Student: The target is a phage tail assembly chaperone from Pseudomonadaceae: MAKIRIAQNATFTAPVLIPIVGSTPEKVEFTFKYRDRAELAALFDEWNEKRKKAQAALGDKPSWSEIVAVDTEQQTQQIKDLVVSWGFDDEYSDANIVAFVKSCQGAAEAVVKAHEGAYSQARLGN

The starting minibinder is: GETTAFRFKDGDVVYVRRDDDKYLVALDGKPASSIRPESKEKDGIRVDLERTGENIVTVRIRDKDGKSAVATFDRSSPFLPSFQIARVDDPNV

This is the structural model for those sequences.
């Protein structure tokens, strides 16, 4: 009989709904790093601080490509912060994470939404 | 076209670039629940920022010729900018 412990598993899986231009979104399984409430709060504080610093650094007359490049870098980092592997046929690697972000508008948003959904599902039971 | 940043009092920023009959619009800032109505004007362009739904923020752009464009954003997740294209409507829109 397995013991019941307060610690959660190190990882969990959830489907991410991947937007595809001109098509029905596709579900892809992602494996996420588990973080407790304090660790999640610290991560979200870090994300917000990075967003504010990037906004300040862009200044008043950024090129559009500069805005997109900053957003691409931030999306890539948020995915790396949450995810340990994915169900795409492509290898989970820094280069392919960047490719995912560049090819899929809202990639990090979709990943974050699936991550939040997994925590909400656990609280509601099922 | 050139990109212009409109900086609002509480740290929200709207980036706009005019391309022919549309604006590329990026909104970086707080969640919709924290947005207060505010207007900024720069280089003959007026930008209005306003919460128009529970998680919806509307950006209205008016140029010096009276032409306008509107972009709406879902701002329930504040960690990244949101991007939209807002088409310039005729004067009666």
């Amino acid at each position: 009989m397995a013991k019941i412990r307060i610690a959660q598993n190190a990882t969990f899986t959830a489907p991410v709904l991947i937007p595809i231009v001109g098509s029905t979104p596709e579900k892809v399984e992602f494996t996420f790093k588990y973080r407790d409430r304090a660790e999640l709060a610290a991560l979200f504080d870090e994300w917000n601080e990075k967003r504010k610093k990037a906004q300040a650094a862009l200044g008043d007359k950024p090129s559009w490509s500069e805005i997109v490049a900053v957003d691409t870098e931030q999306q890539t980092q948020q995915i790396k912060d949450l995810v340990v592997s994915w169900g795409f046929d492509d290898e989970y690697s820094d280069a392919n994470i960047v490719a995912f972000v560049k090819s899929c508008q809202g990639a990090a948003e979709a990943v974050v939404k699936a991550h939040e959904g997994a925590y909400s599902q656990a609280r509601l039971g099922n | 076209g050139e990109t212009t940043a409109f900086r609002f009092k509480d740290g929200d920023v709207v980036y706009v670039r005019r391309d022919d009959d549309k604006y590329l619009v990026a909104l970086d800032g707080k969640p919709a629940s924290s947005i207060r109505p505010e207007s900024k004007e720069k280089d003959g362009i007026r930008v209005d920022l306003e919460r128009t739904g529970e998680n919806i923020v509307t950006v209205r752009i008016r140029d010096k010729d009276g032409k306008s464009a509107v972009a709406t954003f879902d701002r329930s997740s504040p960690f990244l900018p949101s991007f939209q294209i807002a088409r310039v409507d005729d004067p009666n829109v």

What does the site look like?

Tutor: The target's helices offer hydrophobic W47, W64 and I67 beside polar R51, Q55 and D71, and a connecting loop presents D60, K61 and P62. All structures and binding outcomes here are computational estimates, not measurements.

Student: What comes of editing the binder from R to K at position 7 and F to Q at position 79?

Tutor: The modelled interaction gets weaker, so the start remains the current lead. Lysine keeps the charge but loses arginine's salt bridge to target D60 and hydrogen bond to G59. Glutamine gives up aromatic packing against target F44 and W47.

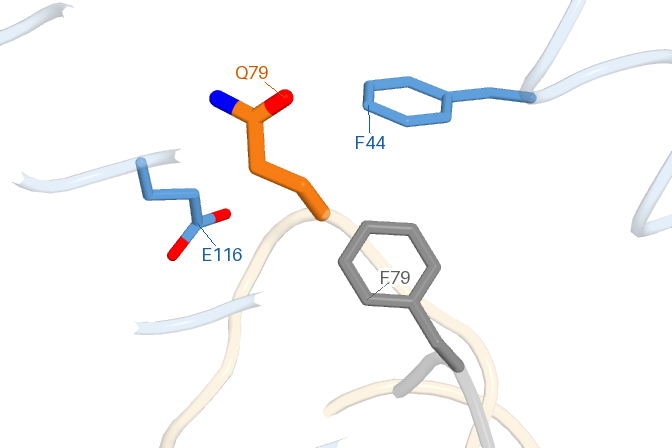
F to Q at position 79, old binder overlaid on the new pose, with the old side chain gray, the new orange, and target F44 and E116 blue. Each close-up shows one of several predicted models, with close polar atoms joined by dashes; the text counts only contacts that most of the models share.

Student: And F to N at position 79 with P to F at position 81?

Tutor: This is predicted to bind better and becomes the current lead. Where proline only grazes the target, phenylalanine lies against its R51, I67, V70 and D71, plausibly burying more surface. Binder N79 still meets target W47 and adds backbone hydrogen bonds to R51 and Q78.

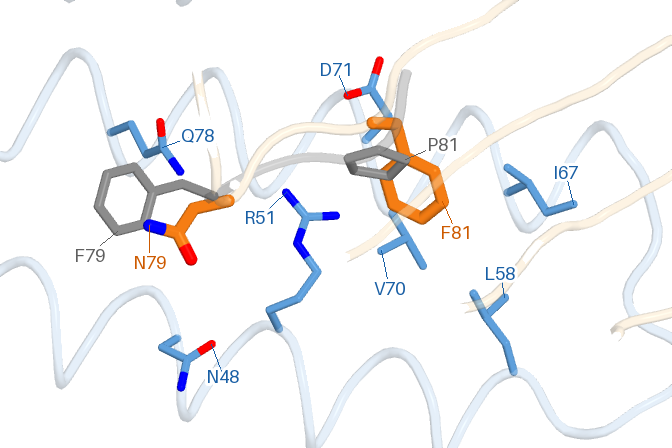
F to N at position 79 and P to F at position 81, near target R51, I67, V70 and D71.

Student: What about E to V at position 2, Y to A at position 15, V to I at position 16 and K to R at position 42?

Tutor: Predicted binding is far worse. Alanine cannot fill the tyrosine's place against target L58, P62 and I67, and binder V2 cannot form a salt bridge with target K61. Binder I16 makes little contact, while R42 still pairs with target D60.

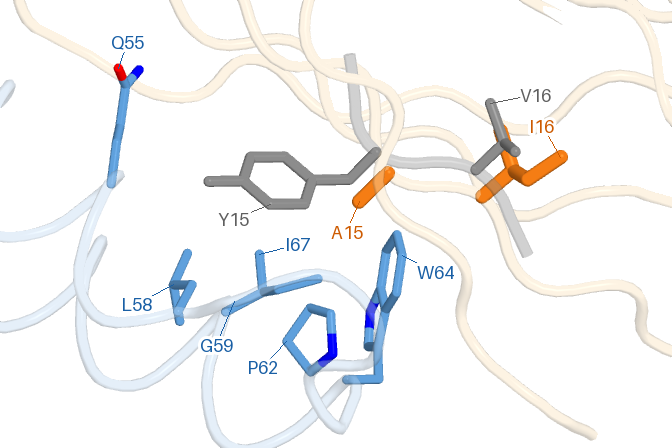
Y to A at position 15 and V to I at position 16, near target L58, P62, W64 and I67.

Student: T to I at position 3 and G to H at position 11?

Tutor: The modelled interaction gets much weaker. No reliable pose emerges, so the cause is uncertain, though isoleucine lacks the hydroxyl that bonds to target P62's backbone.

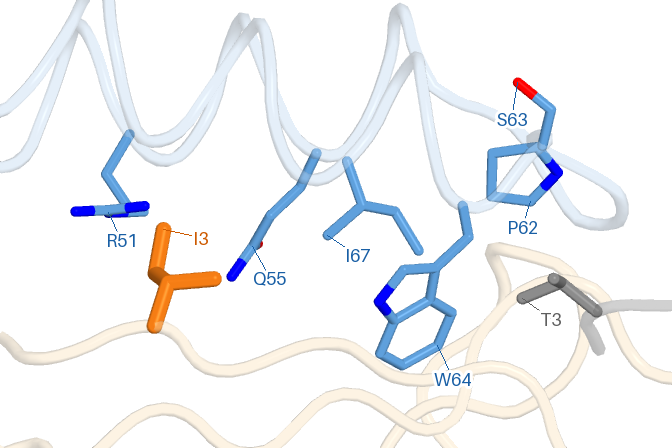
T to I at position 3, overlaid on the earlier pose, near target P62 and W64.

Student: D to S at position 43 and F to I at position 83?

Tutor: That pair is predicted to bind worse. Serine drops a salt bridge to target K61. Isoleucine still reaches target D71 but loses the ring's contacts with W64 and I67.

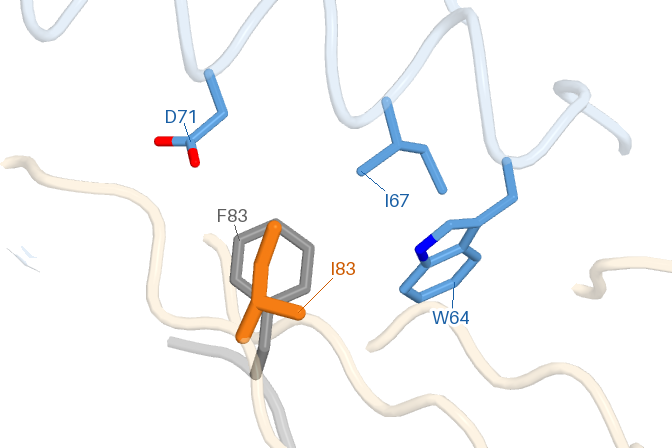
F to I at position 83, with target W64, I67 and D71.

Student: How about T to E at position 4 and A to N at position 5?

Tutor: The modelled interaction weakens. Glutamate gains a salt bridge to target K61, but position 5 loses its backbone pairing with target D60, and binder R7 loses its salt bridge there.

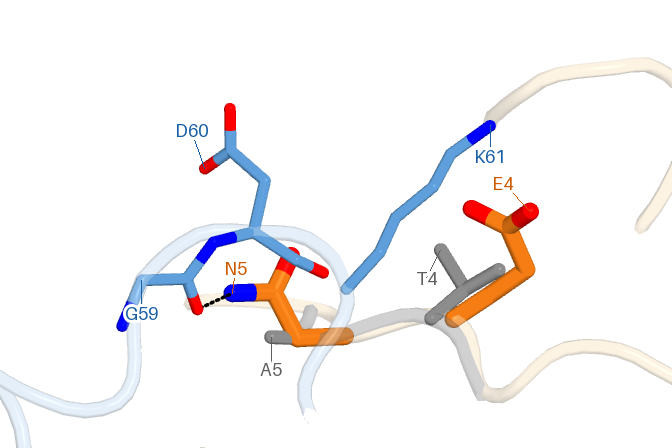
T to E at position 4 and A to N at position 5, beside target G59, D60 and K61.

Student: G to H at position 11 with D to S at position 28?

Tutor: The modelled interaction gets stronger, and both edits join the current lead. Histidine rests against target K52, and its backbone bonds to R51 as well as Q55. Serine keeps hydrogen bonding to target Q55, though the R51 salt bridge goes. This suggests that round four's trouble lies with the isoleucine, or that histidine needs serine alongside it.

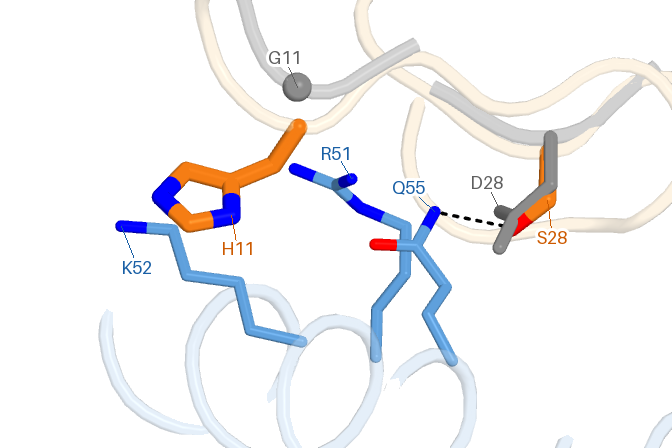
G to H at position 11 and D to S at position 28, with target R51, K52 and Q55.

Student: E to D at position 2, H to D at position 11, V to Y at position 25 and F to H at position 81?

Tutor: Binding is predicted to be worse. Binder D11 gains a salt bridge to target K52, but position 2 loses one to target K61. The more polar H81 leaves target I67, V70 and D71 for N48, probably sacrificing hydrophobic burial. Binder Y25 stays peripheral.

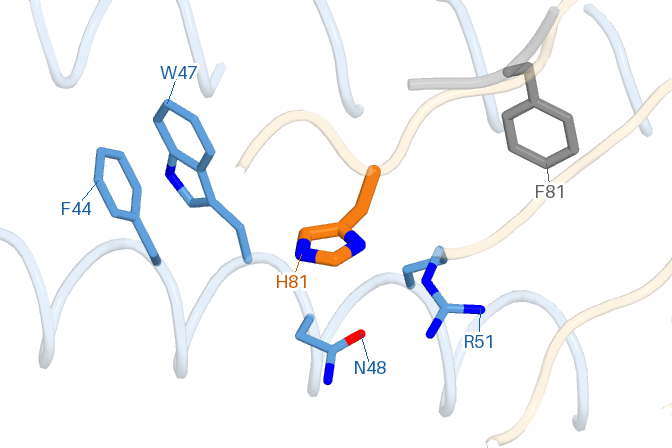
F to H at position 81, old binder overlaid on the new pose, near target W47, N48 and R51.

Student: A to I at position 26 and K to R at position 42?

Tutor: This design is predicted to bind far worse. Isoleucine reaches target I67 while binder F83 loses target I67 and D71, which suggests crowding. Arginine keeps the bridge to target D60 but sits near positively charged K61.

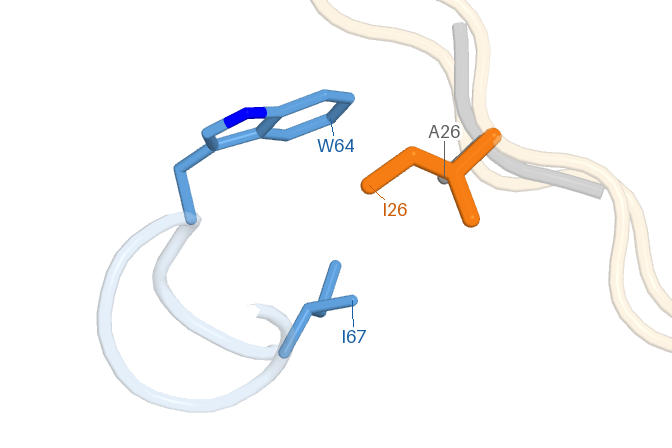
A to I at position 26, with target W64 and I67.

Student: What of T to Q at position 3, A to W at position 26, K to W at position 30 and F to K at position 81?

Tutor: The modelled interaction is far weaker, with no trustworthy pose to explain it. Tryptophan at position 26 may crowd target W64, and lysine seems ill suited to target I67 and V70.

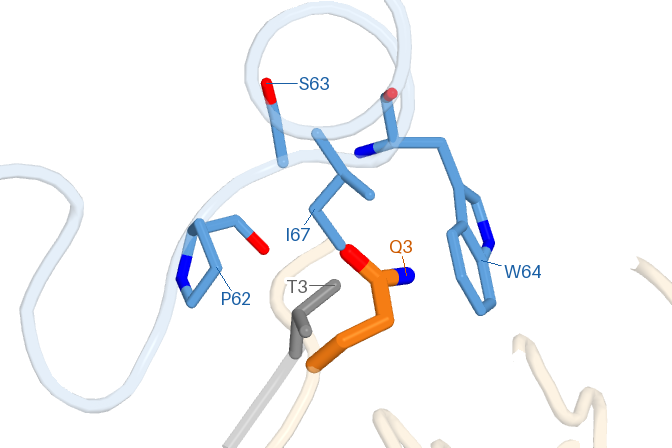
T to Q at position 3, near target P62, S63, W64 and I67.

Student: P to V at position 78 and L to F at position 80?

Tutor: Predicted binding is essentially unchanged, so the current lead stays. Valine picks up target W47, and phenylalanine trades target E109 for Q78, apparently without net benefit.

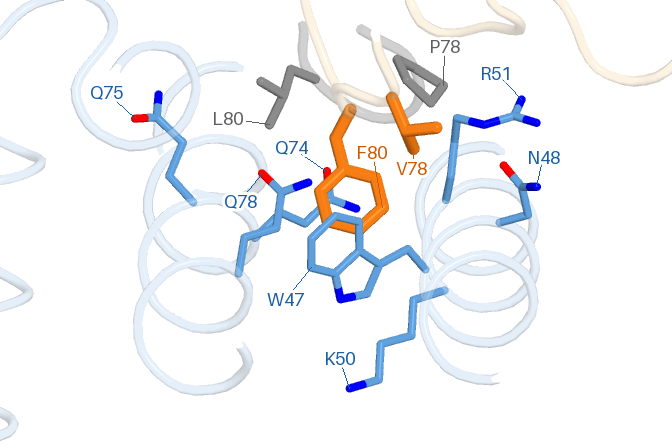
P to V at position 78 and L to F at position 80, near target W47 and Q78.

Student: A to S at position 5, L to R at position 24, A to V at position 26 and D to E at position 43?

Tutor: Together they are predicted to bind worse. Serine adds hydrogen bonds to target D60, and the other edited positions keep their partners. However, binder T4 loses its bond to target K61, and binder S28 its backbone bond to target Q55. The contacts reveal no single cause.

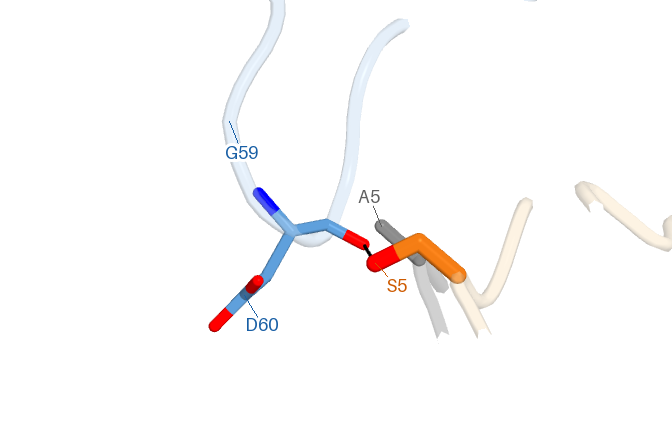
A to S at position 5, beside target G59 and D60.

Student: T to Q at position 3 and G to Y at position 29?

Tutor: The modelled interaction gets weaker. Glutamine extends to target I67, and tyrosine adds little. Despite some new contacts elsewhere, binder E2 loses its bridge to target K61 and binder R17 leaves target W64, perhaps reflecting a shifted fit.

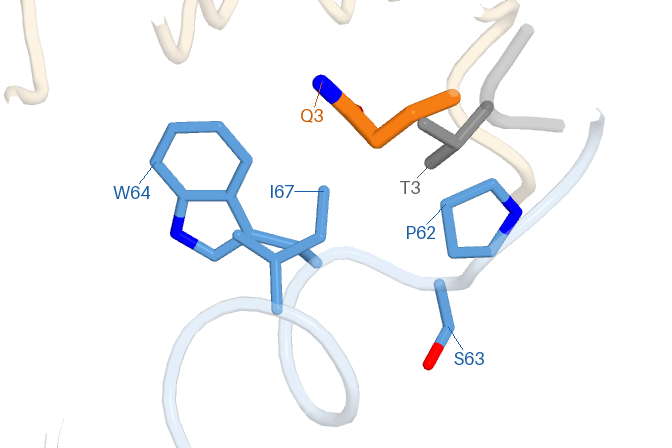
T to Q at position 3, with target P62, W64 and I67.

Student: R to Q at position 7 and N to E at position 79?

Tutor: Predicted binding worsens. Neutral glutamine loses arginine's links to target Q55, G59 and D60, while glutamate gives up the packing against target W47 and the hydrogen bond to R51.

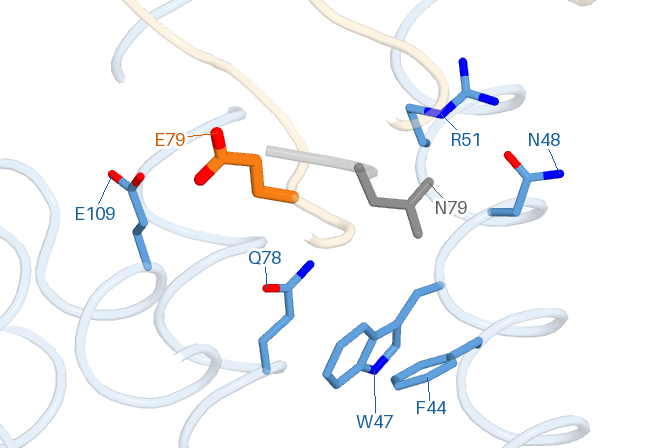
N to E at position 79, near target W47, R51 and Q78.

Student: E to T at position 2, R to M at position 17, L to V at position 24 and A to Y at position 26?

Tutor: The modelled interaction weakens sharply. Methionine still meets target W64, but neither the shorter valine nor the bulky tyrosine does, suggesting that size matters around this ring. Threonine also forfeits the salt bridge to target K61.

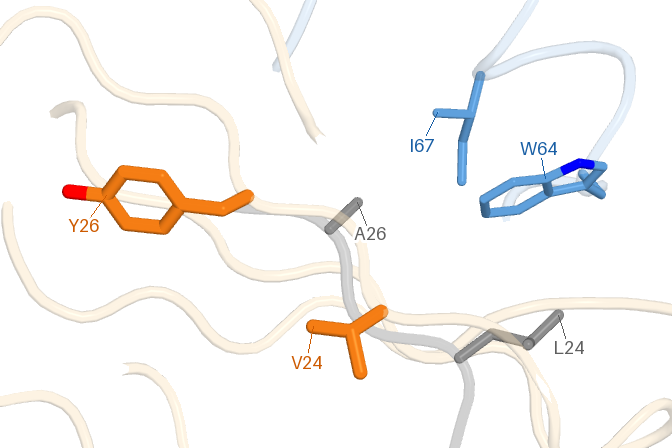
L to V at position 24 and A to Y at position 26, with target W64 and I67.

Student: D to N at position 12, I to S at position 35, T to R at position 72 and S to V at position 76?

Tutor: This is predicted to bind better and becomes the current lead. None of the four makes substantial target contact, so the effect may be indirect. Binder S28 now nestles against target Q55, and binder P78's backbone bonds to target R51, but why is unclear.

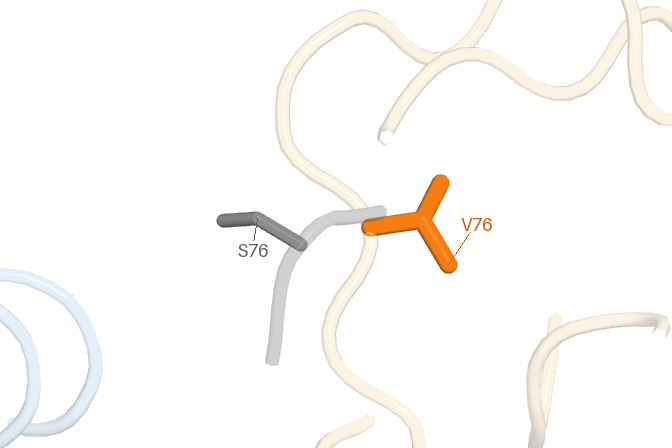
S to V at position 76, old binder overlaid on the new pose, with no target residue close enough to draw.

Student: Which design is best overall?

Tutor: The one carrying the edits from rounds two, seven and sixteen, predicted to bind far better than the start, with a confidently modelled interface: GETTAFRFKDHNVVYVRRDDDKYLVALSGKPASSSRPESKEKDGIRVDLERTGENIVTVRIRDKDGKSAVARFDRVSPNLFSFQIARVDDPNV

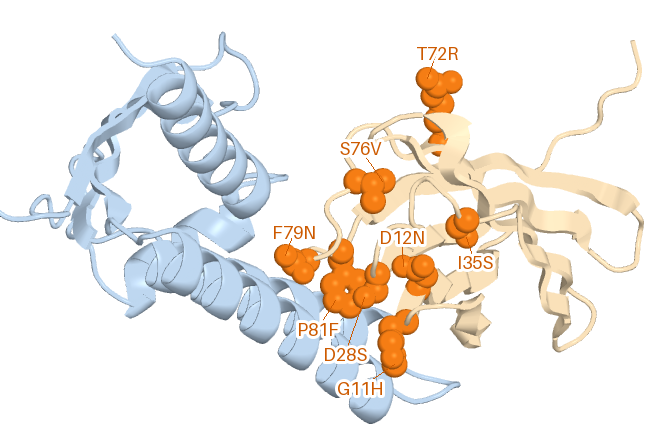
The final complex, target pale blue and binder pale orange, with side chains that differ from the start as orange spheres.

Student: So what does this target want from a binder?

Tutor: Edits come in groups, so individual preferences are inferences. The predictions favor aromatic binder residues Y15, F81 and F83 around target I67, with L24 and a small A26 against target W64. Along the target's D60 to P62 loop, they favor binder T3's hydroxyl, A5's backbone pairing and the complementary charges of R7, K42 and D43. Polar binder H11 and S28 suit the target's R51 to Q55 stretch, and binder N79 suits target W47.

They disfavor designs that enlarge position 26, remove those aromatic rings, or replace binder T3 or R7, even when new contacts appear elsewhere.